The target is an NlpC/P60 family protein from Anaerostipes, possibly a single domain of it.

Target sequence: MLTGVDCSGFTMKIFQHFGYYLPHSSIFQRSYGTAVSWANKQPGDLICYNAINGIGHVGIYIGNNRVIHAGSTATGIHTSVANYRSVNCVRRIVR

Starting minibinder: EDEEEEITEEEVQELKEEAKELDGEEMVAQFTSFVDALSDAIGGKVLVAYIGEKTTTNEDGTTTTTPVLRIVYEAKDGKYYVKYIPLT

A model of the two together, with the target as the first chain:
């Protein structure tokens, strides 16, 4: 089970370091930046996943159909196939 | 800013090899491109960026591992630097 807190903290910390605000909530992150279609995703876009049992998830698209994200405490930060679970939206924060 | 550490070109190559060992060549290349795009406004070229770990030993003998973002870049002055960003 992936938690929303660790995943959104990961994205928040990276983007905040470079001057872009994101809330510490994977659900609220769906509202930031601009909407991007799945076909037009580019490295740096957020991939926001649909909630499972009320728990959302988010990662950063890094190209080549891969997402980098914080999993559970046991899995840490790693990469997965970008659509390894049901996708809610893609958001472009930079610009 | 005070977190930055000047390094030699030889140290840059060592960190590039460490990145490949820890995170794999493909992930490092893709992540470096992403971080470089984010840092464009800061005025430097990112040479490698990768996820490393920092391990500390707890009082009870167990260990705690925390992730850090390591960024190696060439500044406009032509010198090489590494910086670390805690992710927790």
């Amino acid at each position: 089970m992936l938690t929303g807190v660790d995943c959104s903290g990961f994205t928040m910390k990276i983007f905040q370091h470079f001057g872009y605000y994101l809330p510490h909530s994977s659900i609220f992150q769906r509202s930031y930046g601009t909407a991007v279609s799945w076909a037009n995703k580019q490295p740096g876009d957020l991939i926001c996943y649909n909630a499972i049992n009320g728990i959302g998830h988010v990662g950063i698209y890094i190209g080549n159909n891969r997402v980098i994200h914080a999993g559970s405490t046991a899995t840490g930060i790693h990469t997965s196939v970008a659509n390894y679970r049901s996708v809610n939206c893609v958001r472009r924060i930079v610009r | 800013e005070d977190e930055e550490e000047e390094i030699t070109e030889e140290e840059v190559q060592e960190l590039k090899e460490e990145a490949k060992e820890l995170d794999g060549e493909e992930m490092v290349a893709q992540f470096t491109s992403f971080v470089d795009a984010l840092s464009d406004a800061i005025g430097g070229k990112v040479l490698v960026a990768y996820i490393g770990e920092k391990t500390t030993t707890n009082e009870d003998g167990t260990t705690t591992t925390t992730p850090v973002l390591r960024i190696v870049y060439e500044a406009k002055d032509g010198k090489y630097y590494v910086k670390y960003i805690p992710l927790t």

Nobody has measured binding here; every structure and outcome comes from computational prediction.

We begin with three binder mutations: methionine in place of Gln30, tyrosine in place of Ile71, and glutamine in place of Thr88. Gln30, on helix 2, rests against the target's Ile62, while Ile71, on strand 2, and the terminal Thr88 only graze its Phe18 and Lys13, respectively. This mutant is likely a better binder than the start and becomes the parent, the design we build on. Met30 adds the target's Asn64, and Tyr71 lies against its Phe18 and hydrogen-bonds to His17. Either could help, but we can't divide the credit yet.

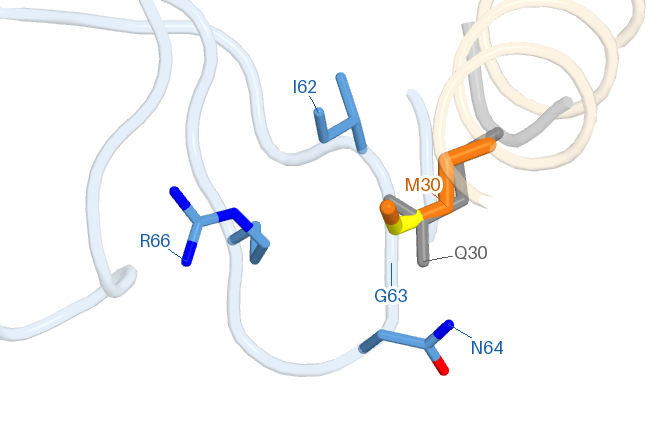
Methionine in place of Gln30 near target Ile62, Asn64 and Arg66, with the old side chain gray, the new orange and target residues blue. Throughout, dashed lines are the polar contacts of just the one model drawn; a bond that most other predictions lack is treated as absent in the text.

Next comes isoleucine in place of Phe31, which touches target Ile62 and Ile68, with methionine in place of Tyr71, the partner of target His17. Against the parent, predicted binding is weaker. Ile31 keeps only Ile68, and Met71 keeps its neighbors but loses the hydrogen bond, a plausible part of the cost.

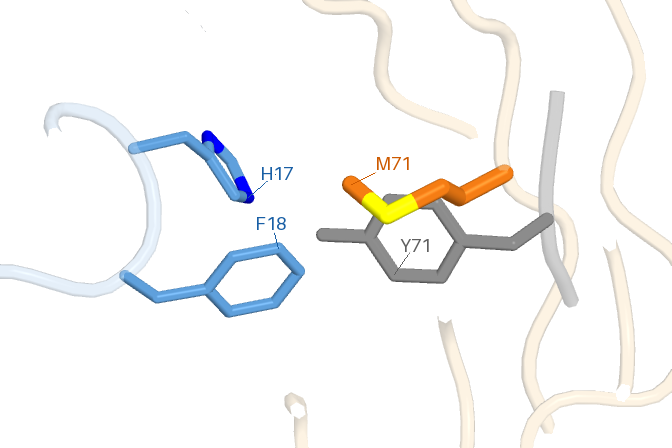
Methionine in place of Tyr71, beside target His17 and Phe18.

Now we put alanine in place of Ser39, on helix 2 against the target's Phe18. Modelled binding strength seems higher than the parent's, so we keep it. The contact is unchanged; a methyl probably suits that aromatic neighbor better than a hydroxyl, and alanine also favors helices.

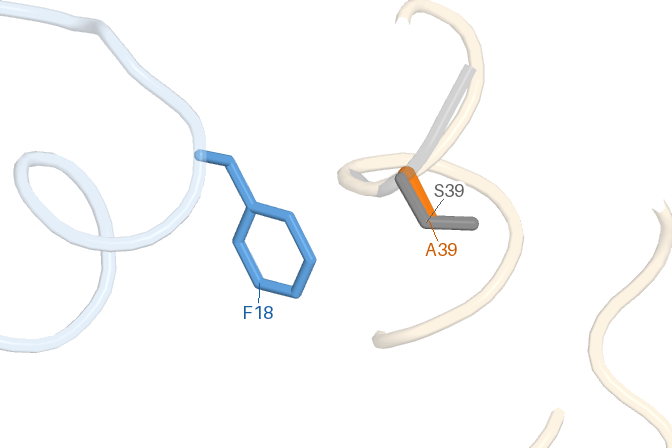
Alanine in place of Ser39, beside target Phe18.

What about glutamine in place of Met30, which currently spans target Ile62, Asn64 and Arg66? This reversion is predicted to disfavor binding, and methionine stays. Glutamine retains only Ile62. This single mutation suggests that a flexible, nonpolar chain covers the patch better than an amide.

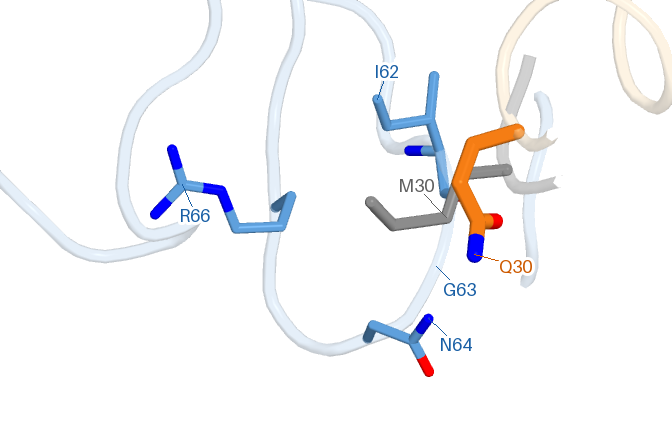
Glutamine in place of Met30, near target Ile62, Asn64 and Arg66.

Take methionine in place of Glu26, which brushes target Asn64, and phenylalanine in place of Tyr71, which meets target His17 and Phe18. The way I read the prediction, this is a large loss for binding. Met26 remains peripheral, while Phe71 keeps Phe18 but lets go of His17. I suspect the missing hydroxyl, though the mutations aren't separated.

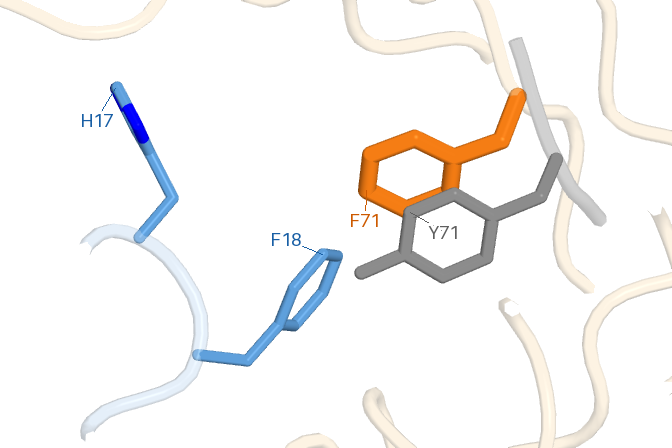
Phenylalanine in place of Tyr71, beside target His17 and Phe18.

Then we try arginine in place of Ala41, a helix 2 residue just within reach of target Tyr20. The mutant is likely a poorer binder than the parent, and we drop it. Yet arginine lies against Tyr20 and hydrogen-bonds to the target's Gly19 backbone. Contacts with target Pro43 disappear further along the helix, but others form, so the contacts don't clearly explain the result.

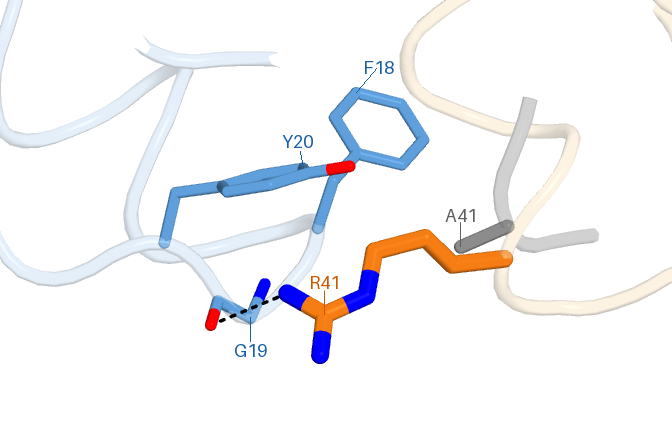
Arginine in place of Ala41, near target Phe18, Gly19 and Tyr20.

Here we put leucine in place of Phe31 and alanine in place of Phe34. Both rings touch target Ile62 and Ile68, and Phe34 also reaches Pro43 and Ile60. Versus the parent, computed binding is stronger, and both mutations go forward. Leu31 keeps Ile68, and Ala34 keeps Pro43 and Ile62. Elsewhere, binder Val35 gains target Phe18, and binder Ile51 gains target Ile68 and Ile77. Perhaps removing bulk lets the surrounding surfaces settle together.

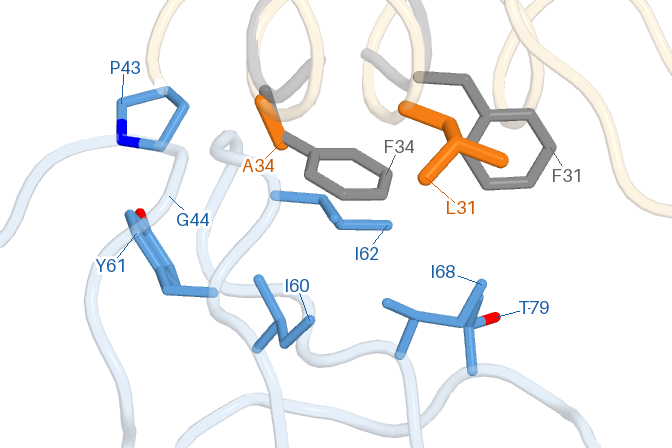
Leucine in place of Phe31 and alanine in place of Phe34, near target Pro43, Ile60, Ile62 and Ile68.

Consider leucine in place of Ala39, beside target Phe18, and serine in place of Ile85, which contacts target Ile14, His17 and Phe18 from strand 3. Predicted binding strength seems far lower than the parent's. Leu39 finds no new partner, and Ser85 retains only His17. Uncovering the hydrophobic residues probably hurts, though crowding at position 39 could too.

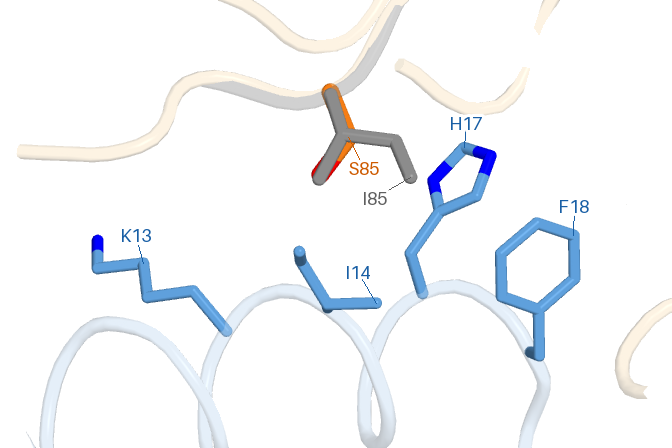
Serine in place of Ile85, near target Ile14, His17 and Phe18.

The next mutant has isoleucine in place of Leu31, aspartate in place of Leu38, and histidine in place of Ala41. Leu31 touches target Ile68, Leu38 nestles against Phe15, Phe18 and Gly44, and Ala41 skims Tyr20. The combination strongly disfavors binding in the prediction. No reliable arrangement emerges, so we have no contacts to read. My suspect is aspartate, since burying a charge among phenylalanines is costly.

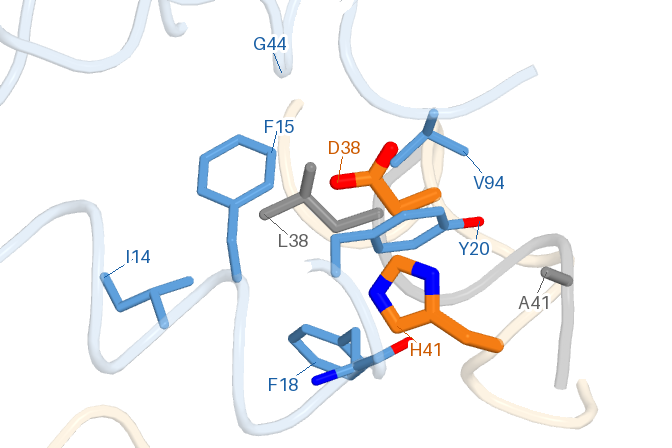
Aspartate in place of Leu38 and histidine in place of Ala41, overlaid on the parent's pose near target Phe15, Phe18 and Tyr20.

Now take glycine in place of Ala34, which meets target Pro43 and Ile62, and histidine in place of Tyr71, against target His17 and Phe18. As I see it, the predicted result is a heavy loss. The binder's placement is again uncertain. Glycine may loosen the helix, and histidine may lack tyrosine's reach.

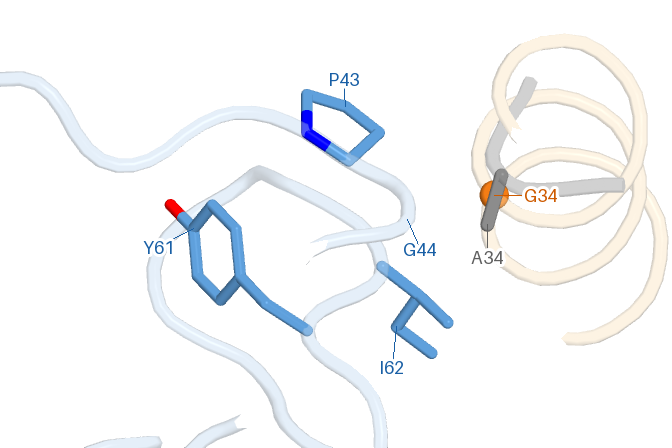
Glycine in place of Ala34, near target Pro43 and Ile62.

We then put lysine in place of Asp40, which has no stable partner, and arginine in place of Ala41, at the edge of target Tyr20. This mutant is likely a better binder, and it becomes the parent. Lys40 lies along target Val94 and Arg95, presumably using its long hydrocarbon stem. Arg41 hydrogen-bonds to both Tyr20 and the Gly19 backbone of the target. Arginine alone fared worse earlier, so the gain may depend on lysine or on the intervening mutations at 31 and 34.

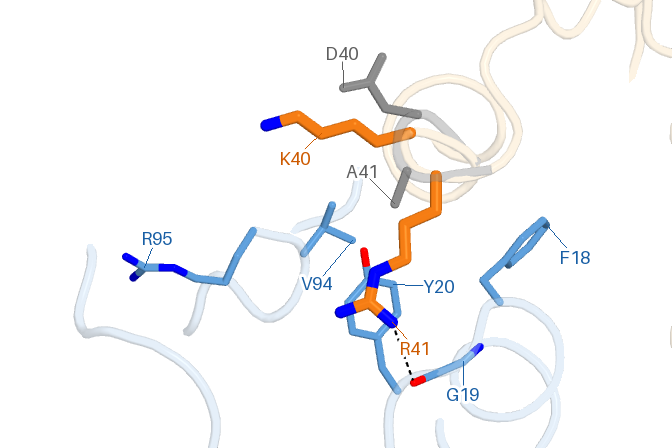
Lysine in place of Asp40 and arginine in place of Ala41, near target Gly19, Tyr20, Val94 and Arg95.

Next is isoleucine in place of Gly52, a strand 1 residue with no lasting target contact, plus serine in place of Tyr71, our link to target His17 and Phe18. Compared with the parent, expected binding is much weaker. Neither new residue holds the target, and the binder shifts, despite gaining a salt bridge from its Arg41 to target Asp45. Serine is probably too short to replace the ring.

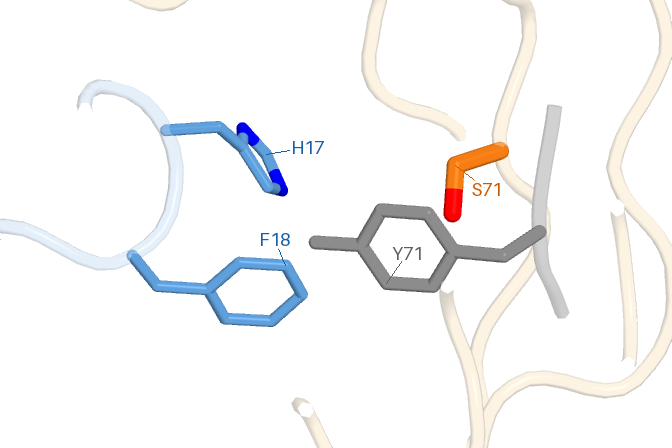
Serine in place of Tyr71, near target His17 and Phe18.

Now we combine valine in place of Leu38, tryptophan in place of Thr65, and tyrosine in place of Pro86. Leu38 meets target Phe15, Phe18 and Gly44, Thr65 makes no steady contact, and Pro86 grazes target Lys13. Computed binding strength seems well below the parent's. Val38 loses Gly44, Trp65 finds no partner, and Tyr86 merely brushes the target's N terminus. Valine may underfill the site, but the binder adopts a different pose, which makes blame hard to assign.

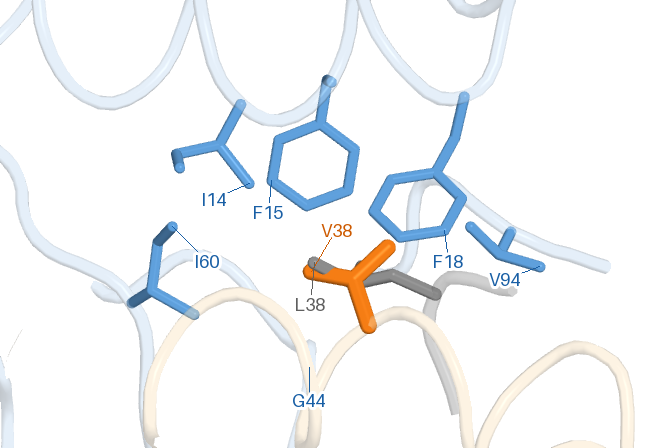
Valine in place of Leu38, near target Phe15, Phe18 and Gly44.

Try methionine in place of Leu38, asparagine in place of Tyr71, and tyrosine in place of Lys83. Leu38 and Tyr71 both lean on target Phe18, Tyr71 bonds to His17, and Lys83 hardly reaches that histidine. Together, these mutations are predicted to disfavor binding sharply. Met38 actually extends to target Ile14, Ile60 and Val94, and Tyr83 meets His17, but Asn71 loses the hydrogen bond and most of its hold on Phe18. The added contacts apparently don't compensate.

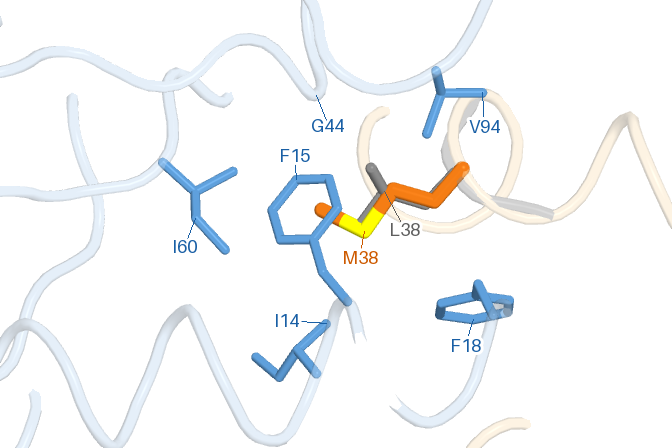
Methionine in place of Leu38, among target Ile14, Phe15, Phe18, Ile60 and Val94.

Here is histidine in place of Ala34, valine in place of Ala39, and valine in place of Leu69. Ala34 touches target Pro43 and Ile62, Ala39 touches Phe18, and Leu69, on strand 2, touches Ile14. My reading of the prediction is a major loss for binding. Both valines keep their partners, but His34 trades its own for target Gly44, and binder Leu38 loses target Phe15 and Gly44. The added bulk may be nudging the helix out of its seat.

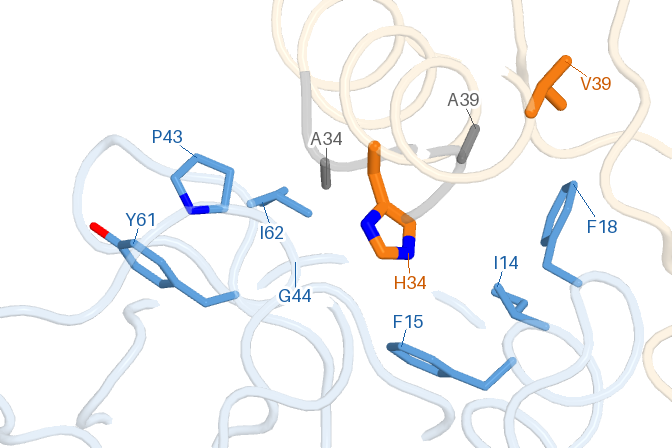
Histidine in place of Ala34 and valine in place of Ala39, near target Phe18, Pro43, Gly44 and Ile62.

Then comes glutamate in place of Arg41, which bonds to target Gly19 and Tyr20, with glycine in place of Tyr71, which bonds to target His17. The mutant is likely a far poorer binder than the parent. Glu41 only skims target Tyr20 and Arg95, and Gly71 has no stable contact. Losing both hydrogen-bonding anchors is a plausible cause.

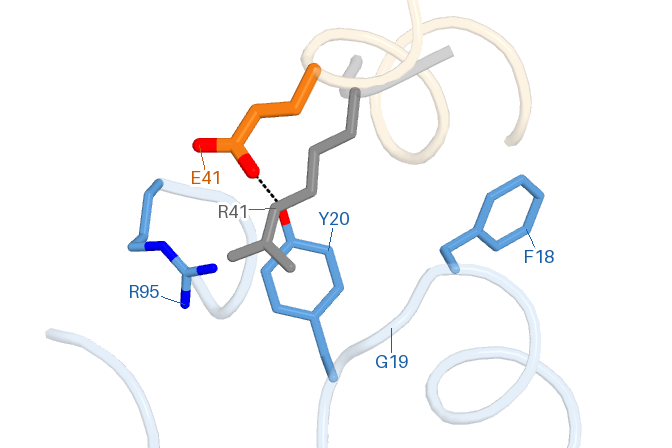
Glutamate in place of Arg41, near target Gly19, Tyr20 and Arg95.

The best design is therefore the parent that acquired Lys40 and Arg41, also carrying Met30, Leu31, Ala34, Ala39, Tyr71 and Gln88. It is predicted to bind far better than the start, with a confidently modelled interface.

Final sequence: EDEEEEITEEEVQELKEEAKELDGEEMVAMLTSAVDALAKRIGGKVLVAYIGEKTTTNEDGTTTTTPVLRYVYEAKDGKYYVKYIPLQ

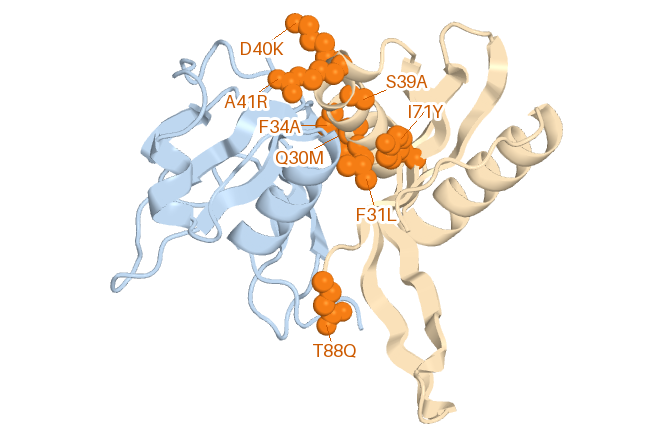
The final complex, with the target pale blue, the binder pale orange, and side chains that differ from the start as orange spheres.

So what does this target want? The predictions favor nonpolar cover around its Phe18, supplied by binder Val35, Leu38, Ala39, Ile42 and Ile85. They favor tyrosine at binder position 71, with a ring for Phe18 and a hydroxyl for His17; every mutant replacing it does worse, although each carries other mutations too.

Along binder helix 2, they favor methionine at 30, leucine at 31 and alanine at 34, facing the target's Ile62, Ile68 and Pro43. At the helix's end, they favor Lys40 together with Arg41, reaching target Val94, Arg95, Gly19 and Tyr20.

With the caution that most mutations came in groups, the predictions argue against charge or shortening at binder position 38, a small polar residue at 85, glycine at 34, and extra bulk at 34 or 39.